# Interface mutations in a minibinder against 5-formyltetrahydrofolate cyclo-ligase

The target is 5-formyltetrahydrofolate cyclo-ligase from Mycoplasma genitalium.

Target sequence: MVDKNSLRKLMLLKRAELNDLEKSHLDQKINQKLMAFLITRPTIKNLALYIPIKNEVAFLDNFLDFLKLNKITSCFPSIVDQFNMKFIDQNNNEINPNDIDCFFIPLLAFNKANHRIGFGKGYYDRYLSLTSKKQLKIGIAYDFQYAEFTNDPWDYQLDLIICNG

Starting binder sequence: SPTEDEFRDMLQEQMDLANVEFEKLAAAETSEQFAAAYALADKYLKAQEKIVRDSGGLAELEKQHEAQEQKLQAFYLEHLKKN

Backbone model:
Amino acid sequence: MVDKNSLRKLMLLKRAELNDLEKSHLDQKINQKLMAFLITRPTIKNLALYIPIKNEVAFLDNFLDFLKLNKITSCFPSIVDQFNMKFIDQNNNEINPNDIDCFFIPLLAFNKANHRIGFGKGYYDRYLSLTSKKQLKIGIAYDFQYAEFTNDPWDYQLDLIICNG
Amino acid sequence: SPTEDEFRDMLQEQMDLANVEFEKLAAAETSEQFAAAYALADKYLKAQEKIVRDSGGLAELEKQHEAQEQKLQAFYLEHLKKN
């Protein structure tokens, strides 16, 4: 059984070792897949993005232009306290969890069953518990972030992982 | 191997470089200006991460680097909101 903290350190290192050309190329591939995913799902009108840190997949300008052209409204994570987060719109107003059609969710590792390992603070697991199965939960990752690990029974299972592979 | 003081100096140099780019990000009026300053700030933050890692994760250095990450995240968020 692989220790989750060891996986976090490994994946952070692997992402940190991407050079600018590699990351740009991988991000372009992933962003093209994000647009293809959204084009086939016109009922997605309110989309939760994340703010990339530590070499997470970036949202490129052509993807952001795509959202505007297709009238997809974005919302963004905001930390409330030590345990909780919320999502805010462009005017910093809190969005009701059930008004979000789709979440693009960052992660450090994912497995065959679409479970994720995050930074270990549980913000997404707690927030997503407020949502229903009607709202799509999409993990965004590089394909090298795949790993075999056993999830905890309470960990939220994602609907799909979109990666460069 | 570097001492703790040498790691502090190394981190401070990268934070000073990043702070110059944060000023450019705050003043950016075009996407090109933003992208250029963001790329350099991100480069300096990556250097900070390596310094913290090489130090064995000294808590003071981790905390300083986290503050730098939060600043860059704030600029990225404002960029996302504009698009």
């Amino acid at each position: 059984m692989v220790d989750k903290n060891s996986l976090r350190k490994l994946m952070l290192l692997k992402r940190a070792e991407l050079n600018d050309l590699e990351k740009s190329h991988l991000d372009q591939k992933i962003n093209q897949k994000l647009m293809a995913f959204l084009i086939t799902r016109p009922t997605i009108k309110n989309l939760a993005l994340y703010i990339p840190i530590k070499n997470e997949v970036a949202f490129l300008d052509n993807f952001l232009d795509f959202l505007k052209l297709n009238k997809i409204t974005s919302c963004f994570p905001s930390i409330v306290d030590q345990f909780n987060m919320k999502f805010i719109d462009q005017n910093n107003n809190e969005i009701n969890p059930n008004d979000i059609d789709c979440f693009f969710i960052p992660l450090l590792a994912f497995n065959k069953a679409n479970h994720r390992i995050g930074f270990g603070k549980g913000y997404y697991d707690r927030y997503l518990s407020l949502t229903s199965k009607k709202q799509l939960k999409i993990g965004i990752a590089y394909d090298f972030q795949y790993a075999e690990f056993t999830n905890d029974p309470w960990d939220y299972q994602l609907d799909l992982i979109i990666c460069n592979g | 191997s570097p001492t703790e003081d040498e790691f502090r100096d190394m981190l401070q140099e990268q934070m000073d470089l990043a702070n110059v780019e944060f000023e450019k990000l705050a003043a950016a009026e075009t996407s090109e200006q933003f992208a250029a300053a963001y790329a350099l700030a991100d480069k300096y933050l990556k250097a900070q991460e390596k310094i913290v890692r090489d130090s064995g994760g000294l808590a003071e250095l981790e905390k300083q680097h986290e503050a730098q990450e939060q600043k860059l995240q704030a600029f990225y968020l404002e960029h996302l909101k504009k698009n």

All structures and effects on binding described here are computed rather than measured.

## L77I

The L77I mutant ranks far worse than the starting design. Leu77, on binder helix 3, rests against target Ile51 and Phe76, and with isoleucine the model finds no reliable placement for the binder. Since both residues are hydrophobic, the likely problem is shape: isoleucine branches next to the backbone.

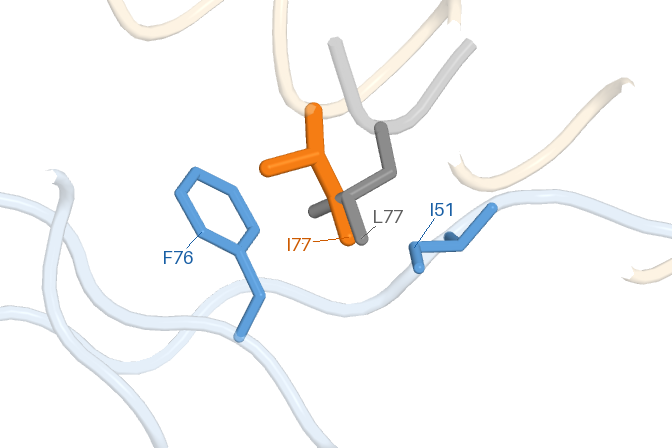
L77I, with the old side chain in gray, the new one in orange, and target Ile51 and Phe76 in blue. These views use one predicted model apiece and draw its polar contacts as dashes; the text counts only contacts that most of the models share.

## H65W, L77Q and K81V

Together, H65W, L77Q and K81V in helix 3 are predicted to impair binding severely. Binder His65 only grazes target Lys54, but binder Leu77 covers a hydrophobic patch and binder Lys81 engages target Phe76, Gln90 and Asn92. The mutant's pose is uncertain, and this comparison cannot divide the loss among the mutations.

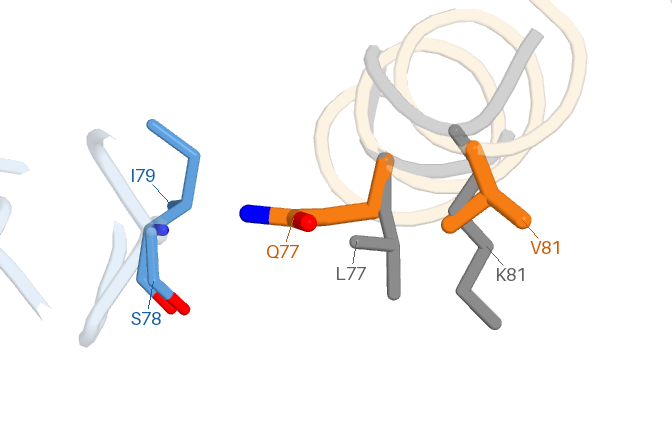
K81V and L77Q near target Ser78 and Ile79, with the old binder overlaid on the new pose.

## E69K

E69K leaves the ranking about the same and is not kept. The salt bridge from Glu69 in binder helix 3 to target Lys54 gives way to packing against target Ile53. As the pose shifts, binder Ser31, Tyr38 and Asp42 gain contacts while Lys46, Tyr76 and Leu77 lose some, and these changes may offset one another.

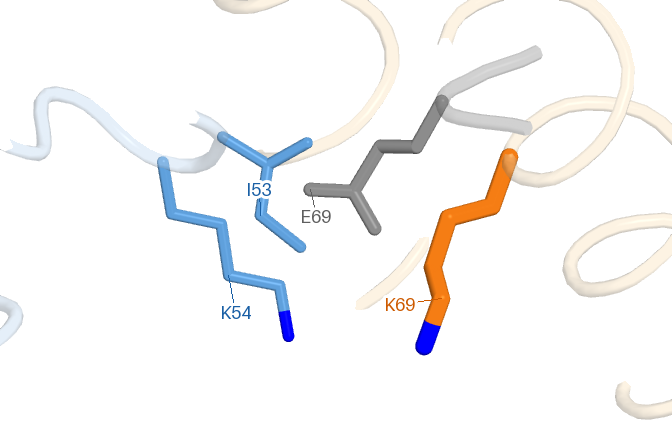
E69K beside target Ile53 and Lys54.

## K81Q

By the model, the K81Q mutant is much less likely to bind. Binder Lys81 lies against target Phe76 and Gln90, and hydrogen-bonds to Asn92 and, through its backbone, to Gln90. Glutamine yields no dependable pose, suggesting that lysine's length or charge matters in this arrangement.

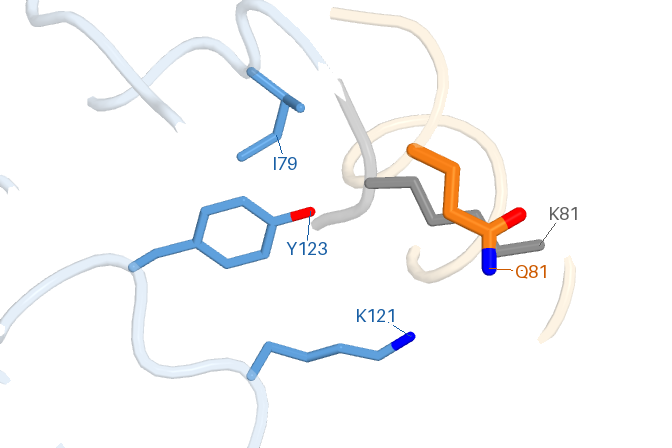
K81Q near target Ile79, Lys121 and Tyr123, with the old binder overlaid on the new pose.

## K81V

K81V alone is far inferior by the score. Valine is short and has no polar tip, so it presumably cannot span target Phe76 and Asn92 as lysine does, though the pose is too uncertain to confirm this. This mutation could by itself account for the triple mutant's decline.

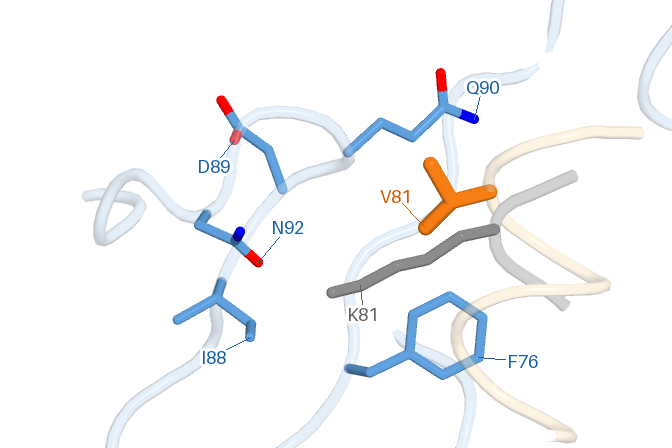
K81V with target Phe76, Ile88, Asp89, Gln90 and Asn92.

## L77V

With L77V, the modelled interface deteriorates sharply. Leucine's fit against target Ile51 and Phe76 gives way to an ill-defined complex. Valine shares isoleucine's β-branching, which supports the inference that this shape suits the helix or the patch poorly.

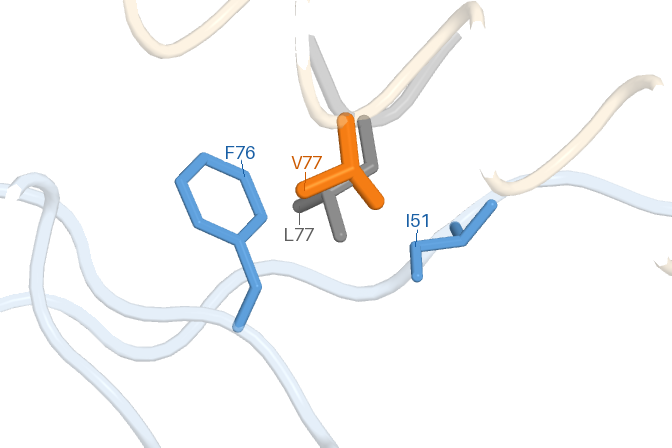
L77V beside target Ile51 and Phe76.

## K46H, Q73M and N83E

The mutant combining K46H, Q73M and N83E ranks far worse. In the starting binder, Lys46 on helix 2 forms a salt bridge with target Asp20 and a hydrogen bond to Asn55. Binder Gln73 on helix 3 meets target Ile51 and Ile53, and the terminal Asn83 touches target Leu64. With no trustworthy new pose, the cause cannot be traced to any one mutation.

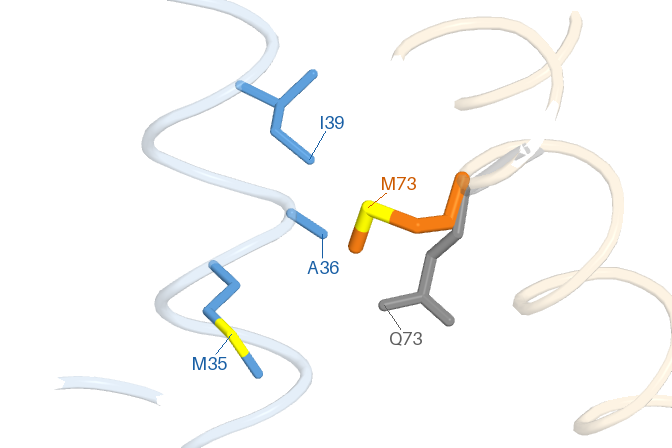
Q73M near target Met35, Ala36 and Ile39, with the old binder overlaid on the new pose.

## H79T

H79T is predicted to impair binding. His79 in binder helix 3 hydrogen-bonds to target Asp61, whereas threonine, probably too short, makes no lasting contact. Binder Lys81 also comes off target Phe76. New packing of binder Glu49 on target Lys54 and a salt bridge from binder Glu66 to target Lys121 apparently do not compensate.

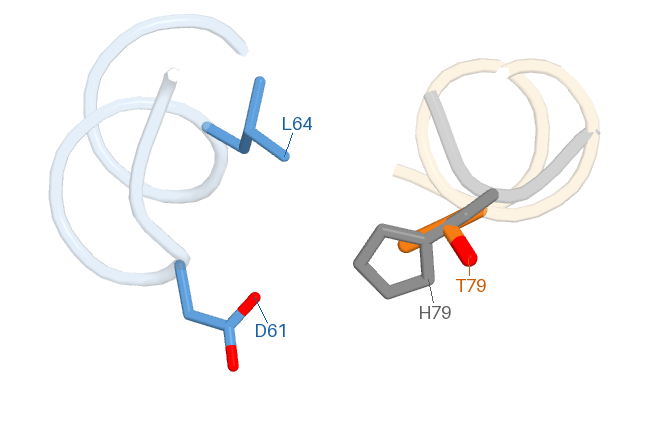
H79T beside target Asp61 and Leu64.

## K81H

K81H is far inferior to the starting design by the score. The model cannot settle on a position for the binder once lysine's links to target Phe76, Gln90 and Asn92 are removed. Histidine is shorter and mostly neutral, so this result, like those for glutamine and valine, suggests that the starting pose relies on a long, positive side chain here.

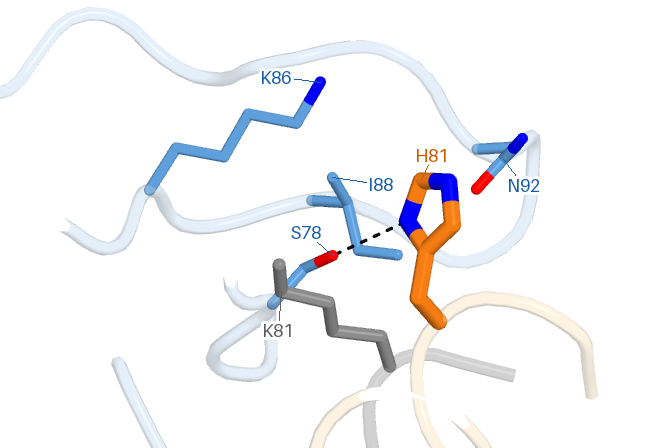
K81H near target Ser78, Lys86, Ile88 and Asn92, with the old binder overlaid on the new pose.

## Q73K

The Q73K mutant ranks far better and becomes the best design so far. Lysine lies against target Ile51 and Ile53 as glutamine does, but the binder shifts. Its Tyr38 now hydrogen-bonds to the backbone of target Pro52, and its Asp42 meets target Ile53 and bonds to the backbone of Lys54. Binder Tyr76, His79 and Leu80 release target Phe59, Asp61 and Leu64, respectively.

The gain may come from this reseating. However, E69K produces some of the same new contacts without benefit, so they are at most a partial explanation.

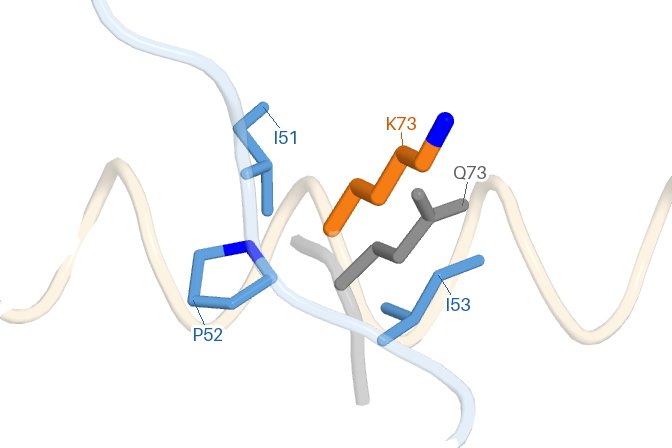
Q73K beside target Ile51, Pro52 and Ile53.

## K81R

Added to Q73K, K81R makes little difference to the score and is not retained. In the shifted pose, binder Lys81 keeps only its hydrogen bond to target Asn92, and arginine merely brushes target Gln90 and Asn91. Elsewhere, binder Arg53 approaches the like-charged target Lys9. A long, positive side chain may suffice at position 81, or the position may now matter less.

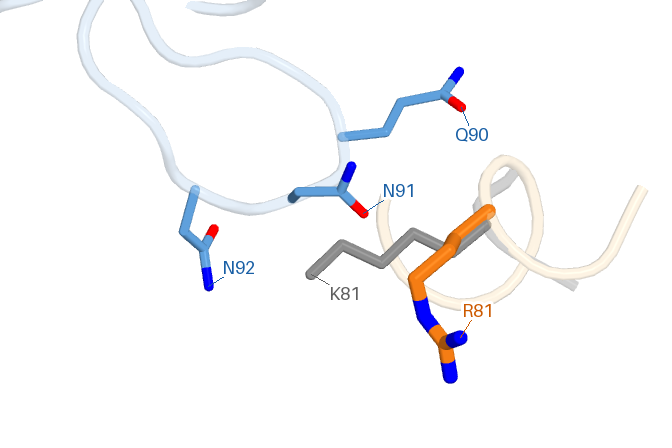
K81R beside target Gln90, Asn91 and Asn92.

## K46S

K46S is predicted to improve binding greatly and is carried forward with Q73K. Binder Lys46 presses against target Ala16, Lys54 and Asn55 and hydrogen-bonds to the last, while serine scarcely reaches Lys54. Meanwhile, binder Lys43 gains a salt bridge to target Asp20. Removing a long, positive side chain beside target Lys54 plausibly relieves crowding or repulsion, so a residue with many contacts can still be a liability.

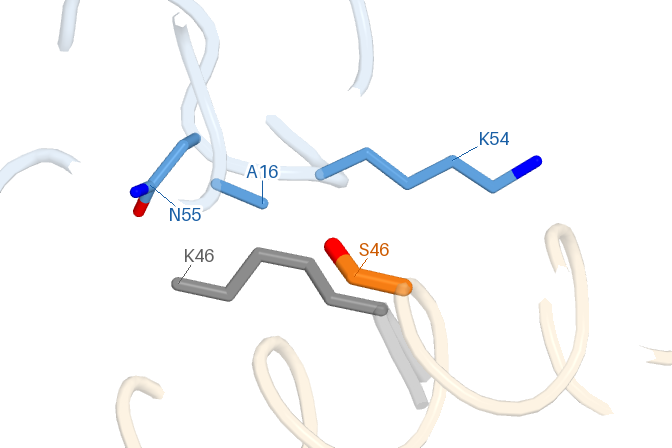
K46S beside target Ala16, Lys54 and Asn55.

## L77M

The L77M mutant ranks about level with the best design so far, and leucine stays. Methionine covers the same target residues, Ile51 and Phe76. It is hydrophobic and, like leucine, unbranched at the β-carbon, which may explain why it is tolerated, although isoleucine and valine were assessed in the earlier pose.

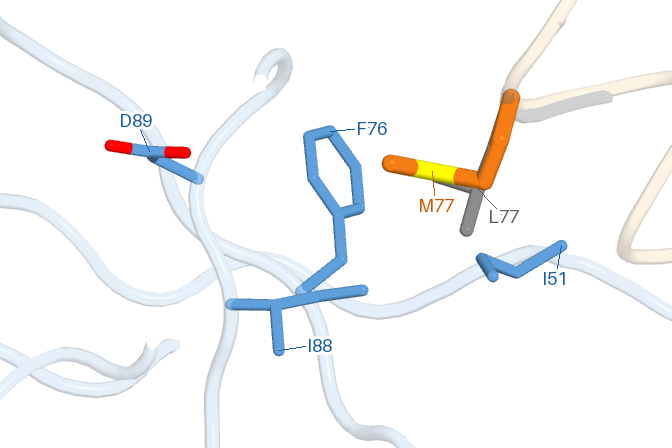
L77M with target Ile51, Phe76, Ile88 and Asp89.

## Y76I

Y76I makes the design much less likely to bind, by the model. Tyr76 on binder helix 3 sits against target Ile51 and Pro52, and without it no convincing complex emerges. Aromatic rings pack well against proline, and the smaller, β-branched isoleucine probably cannot supply that broad surface.

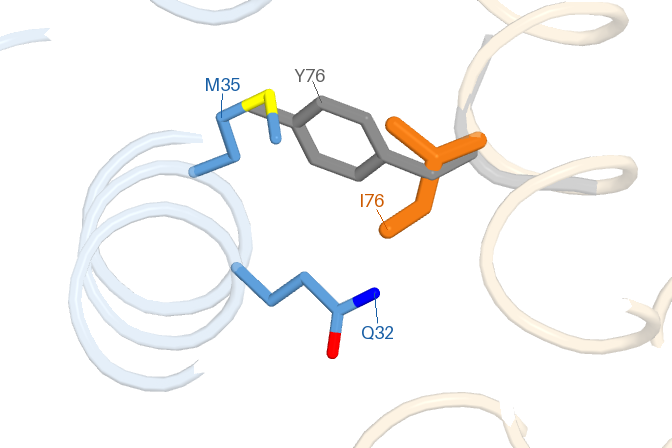
Y76I near target Gln32 and Met35, with the old binder overlaid on the new pose.

## E49Q, R53W and E66D

With E49Q, R53W and E66D, the modelled interface improves slightly, and all three join the best design so far. On binder helix 2, Gln49 keeps glutamate's contacts with target Leu12 and Lys54, adding one with Phe119 and a hydrogen bond to Lys54. Binder Trp53 replaces an arginine that faces the positive target Lys9, and spreads over target Arg8, Lys9, Leu12 and Phe119. Binder Asp54 also gains a salt bridge to target Lys9, while Asp66 on binder helix 3 preserves the one to target Lys121.

Less repulsion and more hydrophobic burial could explain the small gain, but no mutant separates the three contributions.

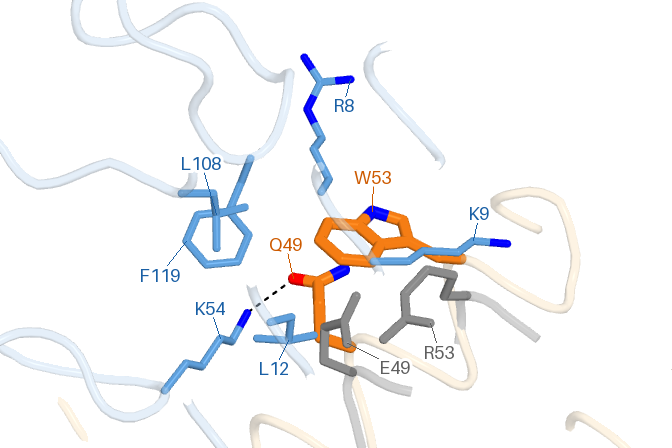
R53W and E49Q with target Arg8, Lys9, Leu12, Lys54, Leu108 and Phe119.

## S46T

S46T has no appreciable effect on the ranking and is not adopted. Binder Ser46 only skims target Leu12 and Lys54, whereas threonine settles against Leu12, and binder Lys50 picks up target Leu13. Threonine is small and neutral, so it probably preserves the benefit of removing lysine, with little added by the extra packing.

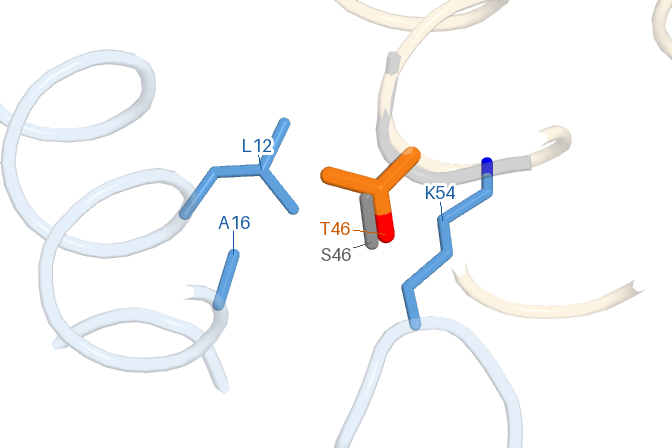
S46T beside target Leu12, Ala16 and Lys54.

## L77F

By the score, L77F is roughly equivalent to the best design so far, which keeps its leucine. Phenylalanine stays on target Phe76 but exchanges Ile51 for Ile88 and Gln90. The site appears to have room for a larger hydrophobic group, with the new contacts perhaps balancing the lost one.

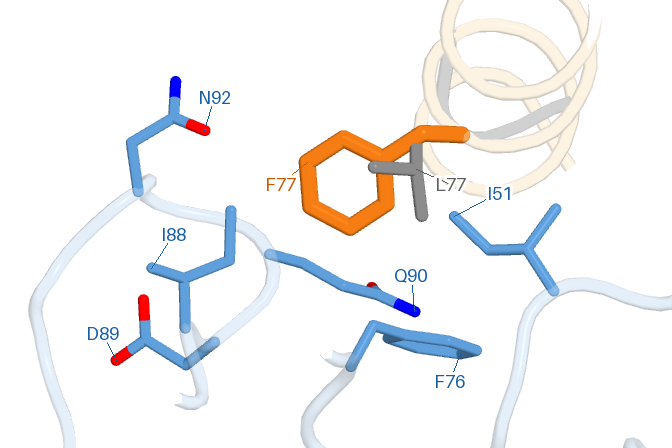
L77F with target Ile51, Phe76, Ile88, Asp89, Gln90 and Asn92.

## S46D

Predicted binding is essentially unchanged by S46D, so serine remains. Aspartate contacts target Leu12 and Lys54 and hydrogen-bonds to Asn55. Binder Leu72 takes over from Leu45 against target Ile53, and binder Gln49 loses its packing with target Lys54. The similar results for serine, threonine and aspartate suggest that shedding lysine matters more than any particular contact here.

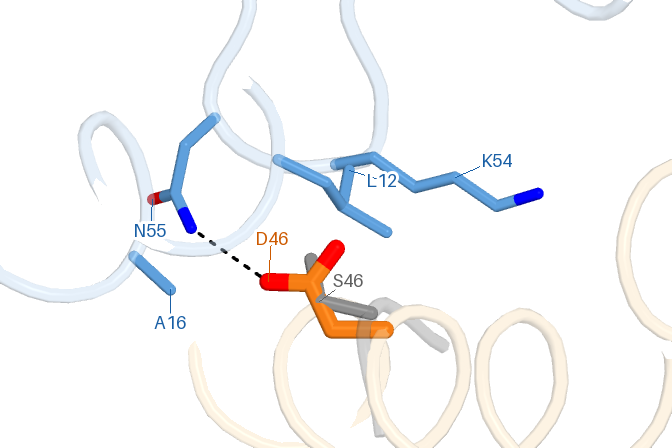
S46D beside target Leu12, Ala16, Lys54 and Asn55.

## Final design and target preferences

The best design overall carries K46S, E49Q, R53W, E66D and Q73K. It ranks far better than the start, and its interface is predicted with confidence.

Final binder sequence: SPTEDEFRDMLQEQMDLANVEFEKLAAAETSEQFAAAYALADKYLSAQQKIVWDSGGLAELEKQHDAQEQKLKAFYLEHLKKN

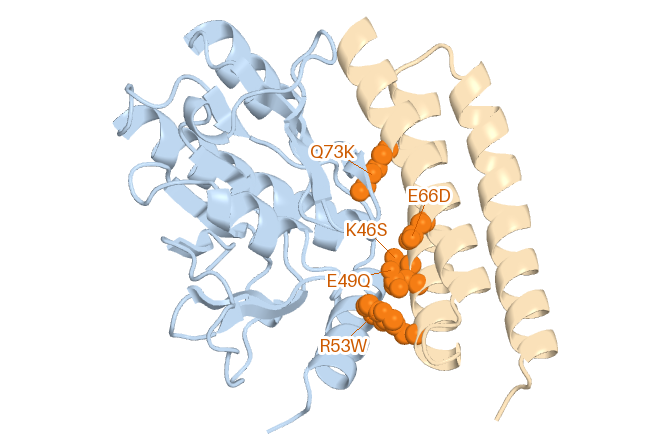
The final complex, with the target in pale blue, the binder in pale orange and side chains that differ from the start as orange spheres.

The predictions favor a binder whose helix 3 covers the hydrophobic surface of target Ile51, Pro52, Ile53 and Phe76. This calls for lysine at binder position 73, tyrosine at 76, and leucine, methionine or phenylalanine at 77, with Leu80 alongside. On helix 2, they favor a small residue at 46, with binder Tyr38 and Asp42 hydrogen-bonding to the target backbone. Binder Gln49 and Trp53, which cover target Leu12 and Phe119, belong to a combination that is slightly preferred.

Around these patches, acidic binder residues meet target lysines: Asp54 pairs with Lys9, Glu62 and Asp66 with Lys121, and Glu69 with Lys54, although that last pair is dispensable in the starting design.

The predictions argue against lysine at binder position 46, isoleucine at 76 and β-branched residues at 77. At least in the starting pose, they also disfavor threonine in place of binder His79, and glutamine, valine or histidine in place of binder Lys81.